Side-chain substitutions in a minibinder for alpha-ribazole phosphatase

This site on alpha-ribazole phosphatase from Budviciaceae posed a problem of mixed chemistry. Nonpolar side chains lay among charged ones on its helices, so a binder had to cover the former without stranding the latter, while also fitting nearby polar loops. All structures and binding effects described here were calculated, and none was measured.

Target sequence, possibly a single domain of the enzyme: MSLHNTYYVLRHGNSLANQQKIVISDIQHGRDAYGLSPWGIAQVVRTLENWPFPKPDIIFHSDFKRTTETAALVSDHLSVPLKPNPALRERYFGDFEKLDDSHYPPVWQHDAEDPEHEFGNVESLESVCARQMAFIKELEQQYNGKHILLVGHGDPLQILLTHFLDKPLNQHRELVHLETAEVRALIPEYDKA

Starting 63-residue binder: MWRRSFRAFLRRLGFDDPPEIERILEVFERFFSNFPEYLPELARKIDEALSNPDYDPPDDDYQ

Predicted structure:
């Protein structure tokens, strides 16, 4: 895919959901609660002190509290405007919402075996990819030659990265793990050739 | 004053380079100046963590 803008992705810093080891994937639970943990804020600040890319022209972020707070730290530190967008939301985990986060590996196993599964009413890999790609296509119509930062969640951003590597979505956990507060270029350098 | 508690917390997490710690605190200070509503909540979280001798950085392999 040929893009007119340069995209970077940032996974939110460690959150209270991570700290408590519970699944928070529903916006009704995650918009106003489960923000960054103290560790998560320190992680984001360290990433900002060592920022490895050009300064973004604009930030788009998921409207979960943990991603909103991460984006706010980046926006303040780099003096960059920000806008929320629901396309960047966490992957909805259906029946596993508010349960122990030990439910993630079984879902990932189903992902690997059948990328169209809806085990536990979990949002499909294709749905997550489609909503993020629709947003990127919208941004490609609105911006040209810009550096754009997308602040989102671990699983959705790994799915998006997998798509841009031209790999099947069921391999999204085979990529190098995107750590909390890690920023990465959406398209690796070697793909420019 | 929140700086003393936050410095202690950063050291508890394994930050051991004093110039880096002070740069982090400066980022917090500017952030709280622009978004004062975050300071009381985060200060409370840090005081609770400092009161727990078994507090460790969380595992973040998920979400």
């Amino acid at each position: 895919m040929s893009l007119h803008n340069t995209y970077y992705v940032l996974r939110h810093g460690n959150s209270l959901a991570n700290q408590q080891k519970i699944v928070i994937s529903d916006i009704q639970h995650g918009r106003d609660a489960y923000g960054l943990s103290p560790w998560g804020i320190a992680q984001v600040v360290r990433t900002l002190e060592n920022w490895p890319f050009p300064k973004p022209d604009i930030i788009f972020h998921s409207d979960f509290k943990r991603t909103t707070e991460t984006a706010a730290l980046v926006s303040d530190h780099l003096s960059v405007p920000l806008k929320p967008n629901p396309a960047l939301r966490e992957r909805y985990f259906g029946d596993f919402e508010k349960l122990d986060d030990s439910h993630y590996p079984p879902v990932w196993q189903h992902d690997a075996e059948d990328p169209e599964h809806e085990f536990g009413n979990v949002e499909s890999l294709e749905s997550v990819c489609a909503r993020q790609m629709a947003f990127i296509k919208e941004l490609e119509q609105q911006y040209n030659g810009k550096h754009i930062l997308l602040v989102g969640h671990g699983d959705p951003l790994q799915i998006l990265l997998t798509h841009f590597l031209d790999k099947p979505l069921n391999q999204h956990r085979e990529l190098v793990h995107l750590e909390t507060a890690e920023v990465r270029a959406l398209i690796p350098e070697y793909d420019k050739a | 004053m929140w700086r003393r508690s936050f410095r202690a917390f950063l050291r508890r997490l394994g930050f051991d380079d004093p110039p880096e710690i002070e740069r982090i605190l400066e980022v917090f200070e500017r952030f709280f100046s622009n978004f004062p509503e975050y300071l009381p909540e985060l200060a409370r979280k840090i005081d609770e963590a400092l009161s727990n001798p078994d507090y460790d950085p969380p595992d973040d392999d998920y979400q």

The binder began with three helices set against the target's helical face, around Pro38, Trp39, Ile41 and Leu73. Its C-terminal tail reached the target's Arg11 and Tyr104. Each step was made from, and compared with, the working design, meaning the best one up to that point.

Step 1. V27T+P58Y was computed to be unfavorable. Binder Val27, in helix 2, had packed against target Val45, and Pro58, in the tail, against target Asn14, Gln19 and Trp39. The variant had no reliable pose, so its contacts were unknown. A hydroxyl on a nonpolar surface or a looser tail could each have been costly, but the pair was not separated.

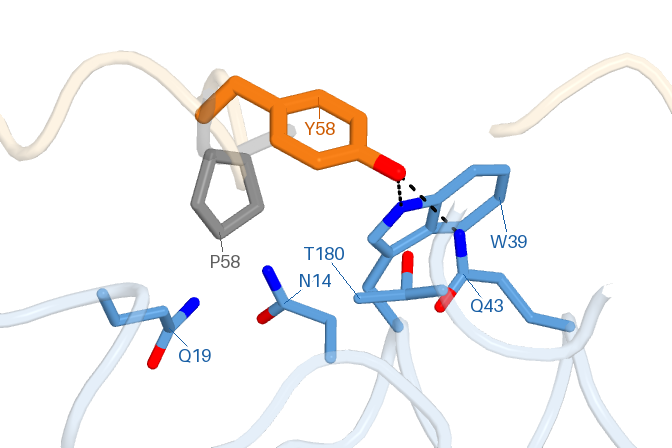
P58Y near target Asn14, Gln19 and Trp39, with the old side chain in gray, the new one in orange and target residues in blue. Dashes in these pictures mark polar contacts in a single prediction; the text goes by what most predictions agree on, which may be fewer bonds.

Step 2. F28Q+F31S was computed to be unfavorable. In binder helix 2, Phe28 had covered target Ile41, and Phe31 had rested on target Ala72, Leu73 and Asp76. The variant could not be placed with confidence. Trading both rings for polar groups probably removed much of the helix's hydrophobic grip.

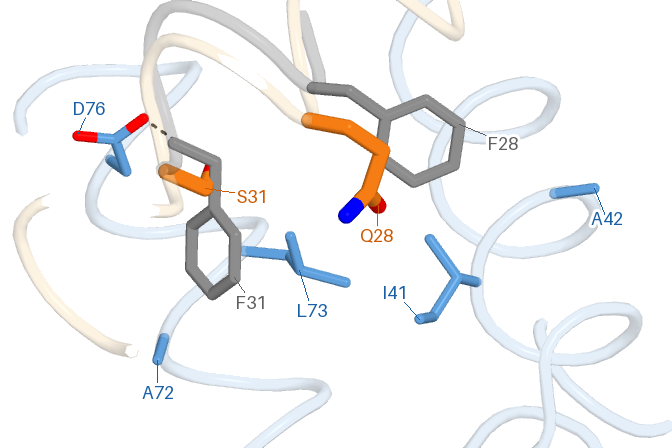
F28Q+F31S beside target Ile41, Ala72, Leu73 and Asp76.

Step 3. D59E+D60K was computed to make little difference, and the starting binder remained the working design. Tail position 59 had no persistent contact in either form. Binder Asp60 had hydrogen-bonded to target Arg11 and Thr180 while lying near the like-charged Glu179; lysine kept none of this. Relief of that repulsion, and a new backbone hydrogen bond between binder Gln63 and target Asn18, may have offset the losses.

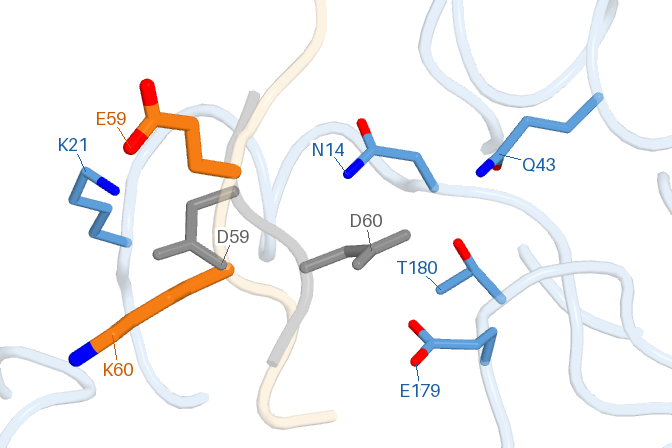
D59E+D60K near target Asn14, Lys21, Glu179 and Thr180.

Step 4. Y38S was computed to be favorable and entered the working design. Binder Tyr38, in helix 3, had leaned on target Glu69, whereas serine only grazed Glu69 and Lys65. Binder Phe31 now reached target Ile41 and Glu69, and binder Phe35 also met Glu69, although binder Asn34 lost its hydrogen bond to target Asp76. Removing the bulky ring apparently let these phenylalanines settle into a better position.

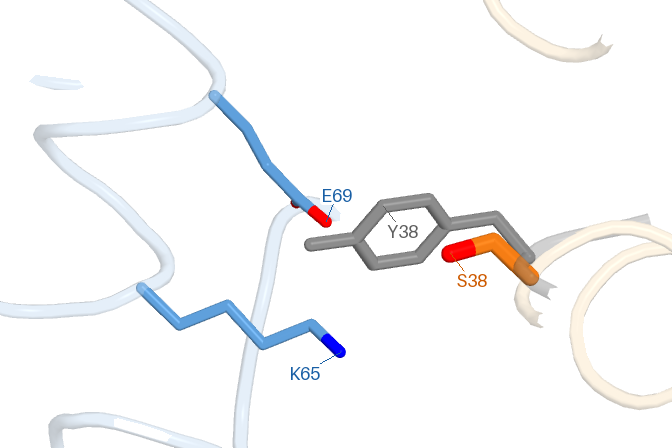
Y38S near target Lys65 and Glu69, with the old binder superposed on the new pose.

Step 5. L13F+F31S+P58L was computed to be unfavorable. Binder Phe13, in helix 1, packed on target Trp39 as leucine had. Binder Leu58 kept Trp39 but lost proline's contacts with target Asn14 and Gln19. At binder position 31, serine gave up target Ile41, Glu69 and Leu73 for a hydrogen bond to Asp76, while binder Phe35 moved onto Ile41 and Leu73 and binder Arg30 lost its salt bridge to Asp76. The missing ring was a plausible cause, though not an isolated one.

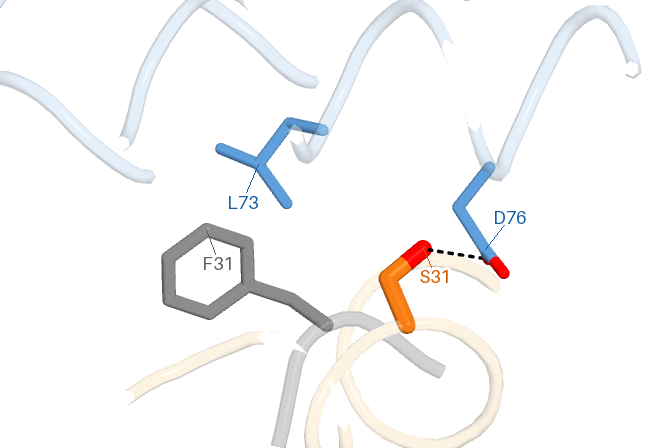
F31S near target Leu73 and Asp76, with the old binder superposed on the new pose.

Step 6. The pair D59A+Q63S was computed to be favorable, and both were carried forward. Binder Asp59 had only brushed the target, and alanine made no lasting contact. The terminal Gln63 had hydrogen-bonded to target Arg11, His12, Ile22 and Ile24 and packed on Tyr104; serine bonded through its backbone to Arg11 and Asn18. A smaller terminus may have fitted more easily, but the contacts did not clearly explain the gain.

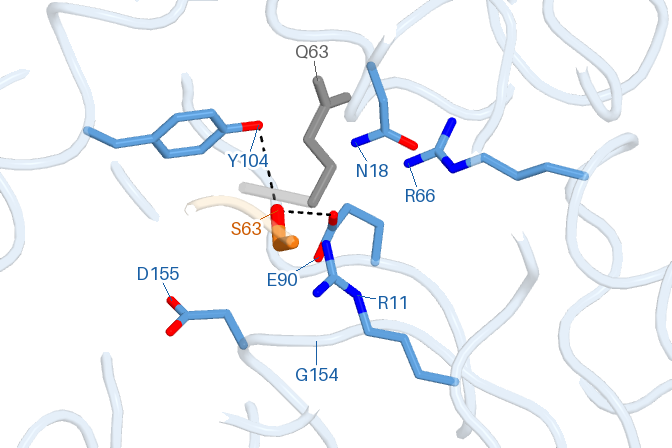
Q63S among target Arg11, Asn18 and Tyr104.

Step 7. F9Y was computed to be favorable and was kept. Binder Phe9, in helix 1, had packed on target Pro38 and Trp39. Tyrosine stayed on Pro38 and hydrogen-bonded to the Trp39 backbone. The benefit likely came from adding a well-placed polar bond while retaining the ring.

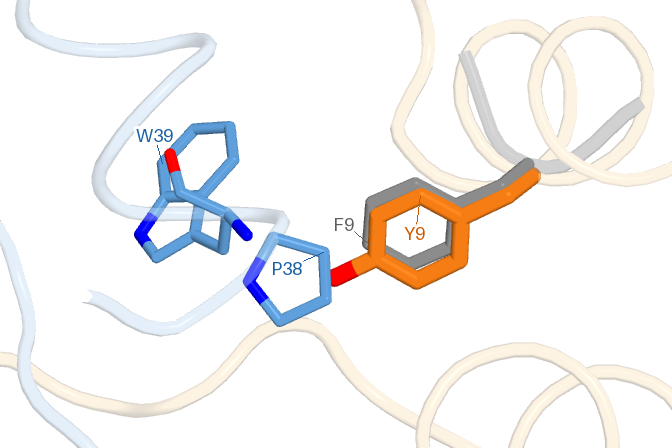
F9Y against target Pro38 and Trp39.

Step 8. F31Y was computed to be strongly unfavorable. The binder's tyrosine still packed on target Ile41 and Glu69 and even hydrogen-bonded to Glu69, but it left Leu73. Binder Glu37 also lost its salt bridge to target Lys65, and binder Pro58 its contact with Trp39. Here the hydroxyl seemed to draw the ring off its nonpolar seat, at a cost that the new bond did not repay.

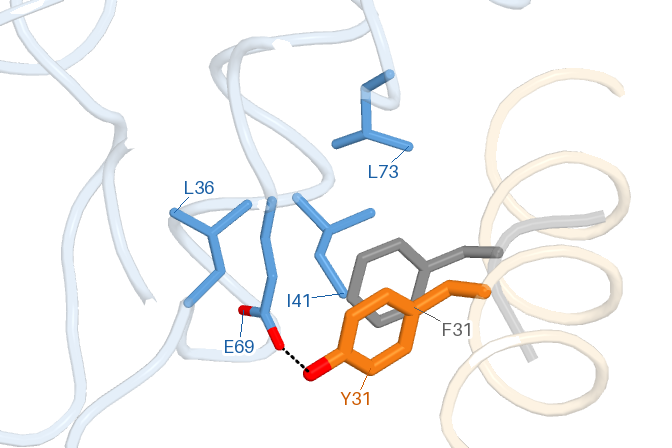
F31Y among target Leu36, Ile41, Glu69 and Leu73.

Step 9. For L13W, the effect was computed to be strongly unfavorable. Binder Leu13 had packed against target Trp39, which the larger indole scarcely reached, and the salt bridge from binder Glu37 to target Lys65 disappeared. Since phenylalanine had preserved the Trp39 contact in step 5, the indole's size or shape was a likelier problem than aromaticity itself.

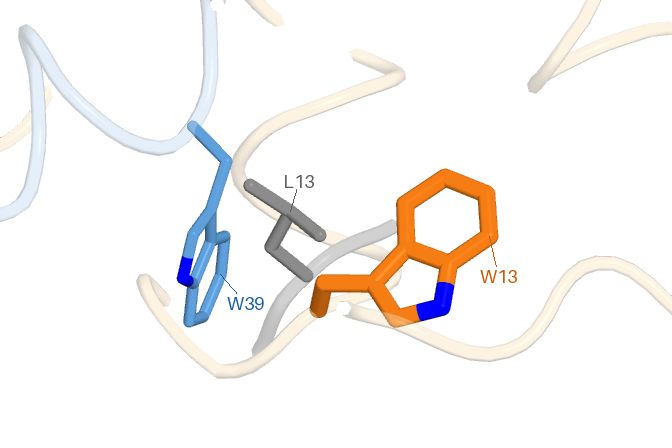
L13W beside target Trp39.

Step 10. F31Y+D60Q+D61Q was computed to be strongly unfavorable. Binder Tyr31 again exchanged target Leu73 for a hydrogen bond to Glu69. In the tail, Gln60 lost aspartate's salt bridge to target Arg11 along with its repulsion from Glu179, and position 61 remained in only faint contact with target His177. F31Y alone had carried a large penalty, so little could be concluded about the glutamines.

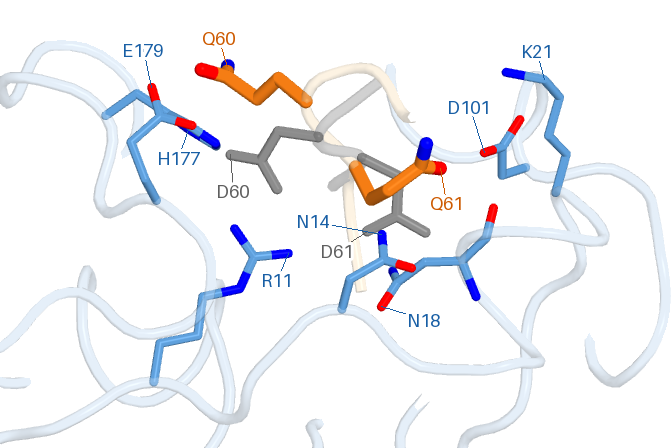
D60Q+D61Q near target Arg11, His177 and Glu179.

Step 11. F15I+P58R+D61A was computed to be favorable, and all three joined the working design. In the binder loop after helix 1, Ile15 kept target Trp39 and Arg46 but released Ala42. Binder Arg58 retained only Trp39, while Ala61 gained a backbone hydrogen bond to target His177. Binder Tyr55 also engaged target Gln19, and the backbone of binder Tyr62 bonded to target Arg11. A better-seated tail was a reasonable explanation, although no single substitution could be credited.

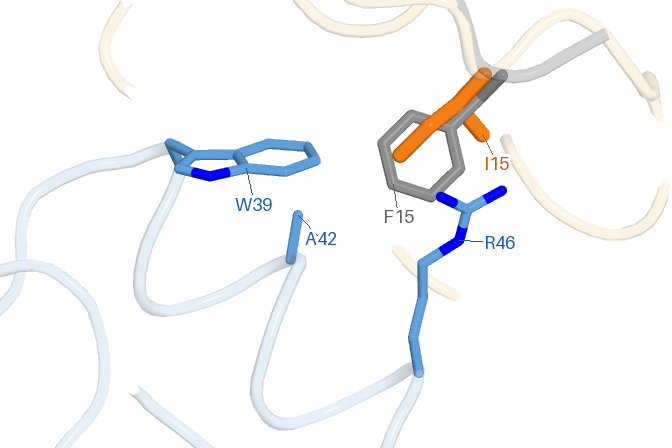
F15I near target Trp39, Ala42 and Arg46.

Step 12. E26D+F31L was computed to be strongly unfavorable. Binder position 26, in helix 2, made no stable target contact with either acid. Binder Leu31 held target Ile41 and Leu73 but not Glu69, and binder Tyr62 lost its backbone bond to target Arg11. Leucine was perhaps too small to span the patch that phenylalanine had covered.

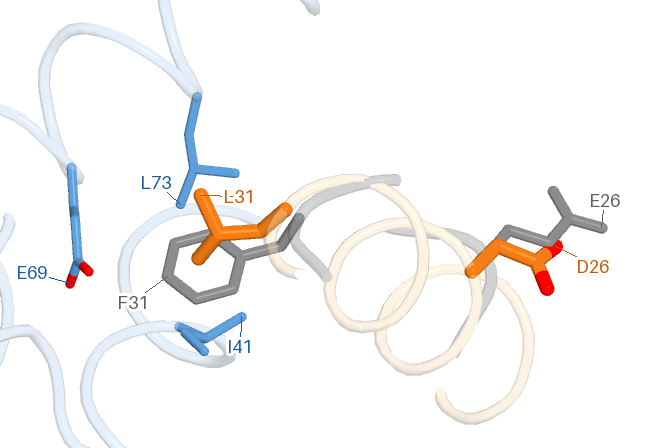
E26D+F31L, shown with target Ile41, Glu69 and Leu73.

Step 13. F31L+K45A was computed to be unfavorable. This time binder Leu31 kept target Ile41 and Glu69 and missed Leu73, again covering only part of the patch. In binder helix 3, Lys45 had packed on target Leu16, whereas alanine touched Pro38. Neighboring contacts shifted too, with binder Phe28 leaving target Pro38 and binder Leu42 leaving target Leu16.

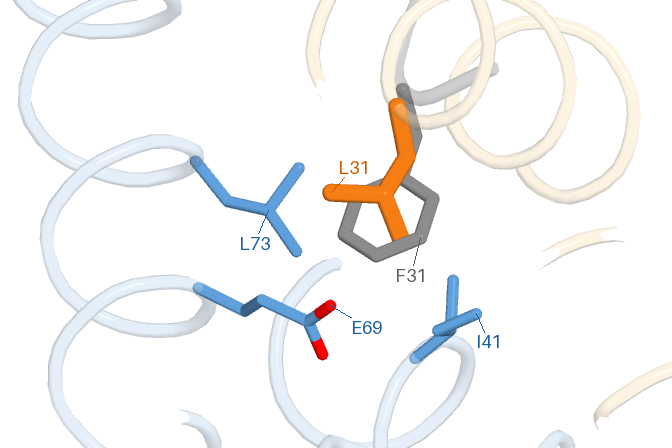
F31L against target Ile41, Glu69 and Leu73.

Step 14. The single substitution F6V was computed to be unfavorable. Neither side chain at this position in binder helix 1 touched the target consistently. Binder Phe35 nevertheless lost target Glu69 and Ala72, although binder Phe32 gained target Ile41 and binder Asp60 paired with target Arg11. The effect was presumably indirect, perhaps through altered packing within the binder.

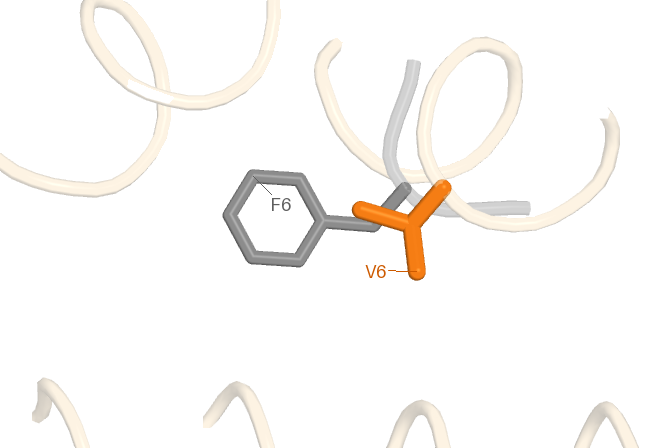
F6V, with no target residue close enough to draw.

Step 15. E26D+K45A was computed to be about neutral and was not adopted. Binder Asp26 stayed clear of the target, and binder Ala45 again traded target Leu16 for Pro38. Because these two substitutions were tolerated together, F31L became the likely source of the penalties in steps 12 and 13.

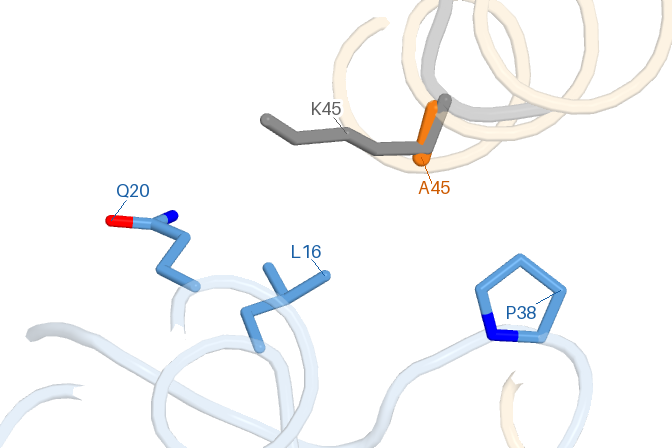
K45A near target Leu16, Gln20 and Pro38.

Step 16. E48D was computed to be unfavorable. Neither acid at this position in binder helix 3 held a target contact, and binder Phe6 and Lys45 actually gained contact with target Pro38. The contacts did not account for the result; aspartate's lower helix propensity was one possibility.

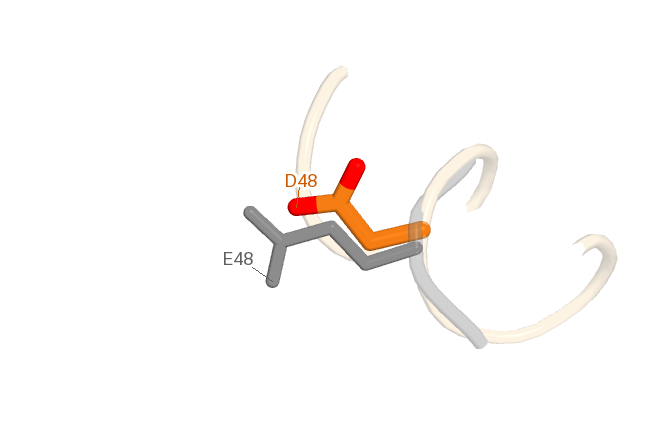
E48D, with no target residue within drawing range.

The best design overall was that of step 11, carrying F9Y+F15I+Y38S+P58R+D59A+D61A+Q63S. It was computed to be far more favorable than the start, with a confidently predicted interface.

Final sequence: MWRRSFRAYLRRLGIDDPPEIERILEVFERFFSNFPESLPELARKIDEALSNPDYDPRADAYS

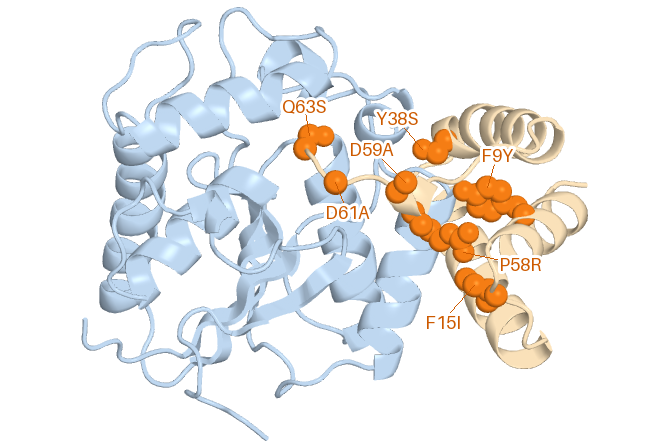
The final complex, with the target in pale blue, the binder in pale orange and side chains that differ from the start as orange spheres.

Overall, the predictions favored a nonpolar center with polar bonds around it. Binder position 31 did best as phenylalanine, spanning target Ile41, Glu69 and Leu73, with a small serine nearby at binder position 38. Target Pro38 and Trp39 favored a hydrogen-bonding tyrosine at binder position 9, and Trp39 took leucine at 13 better than tryptophan. Binder Ile24, Val27, Phe28, Leu42 and Ile46 completed the hydrophobic cover, though none was tested alone.

At the rim, the modelled salt bridges joined binder Glu20, Arg23 and Glu37 to target Arg46, Glu49 and Lys65, respectively. The favored tail had small residues at 59, 61 and 63, backbone bonds to target Arg11 and His177, and Tyr62 packed among target Asp101, Tyr104, Pro105 and Trp108. The predictions argued against smaller or hydroxyl-bearing side chains at binder position 31, an indole at 13, and assuming that binder residues such as Phe6 and Glu48 were free to change because they lacked target contacts.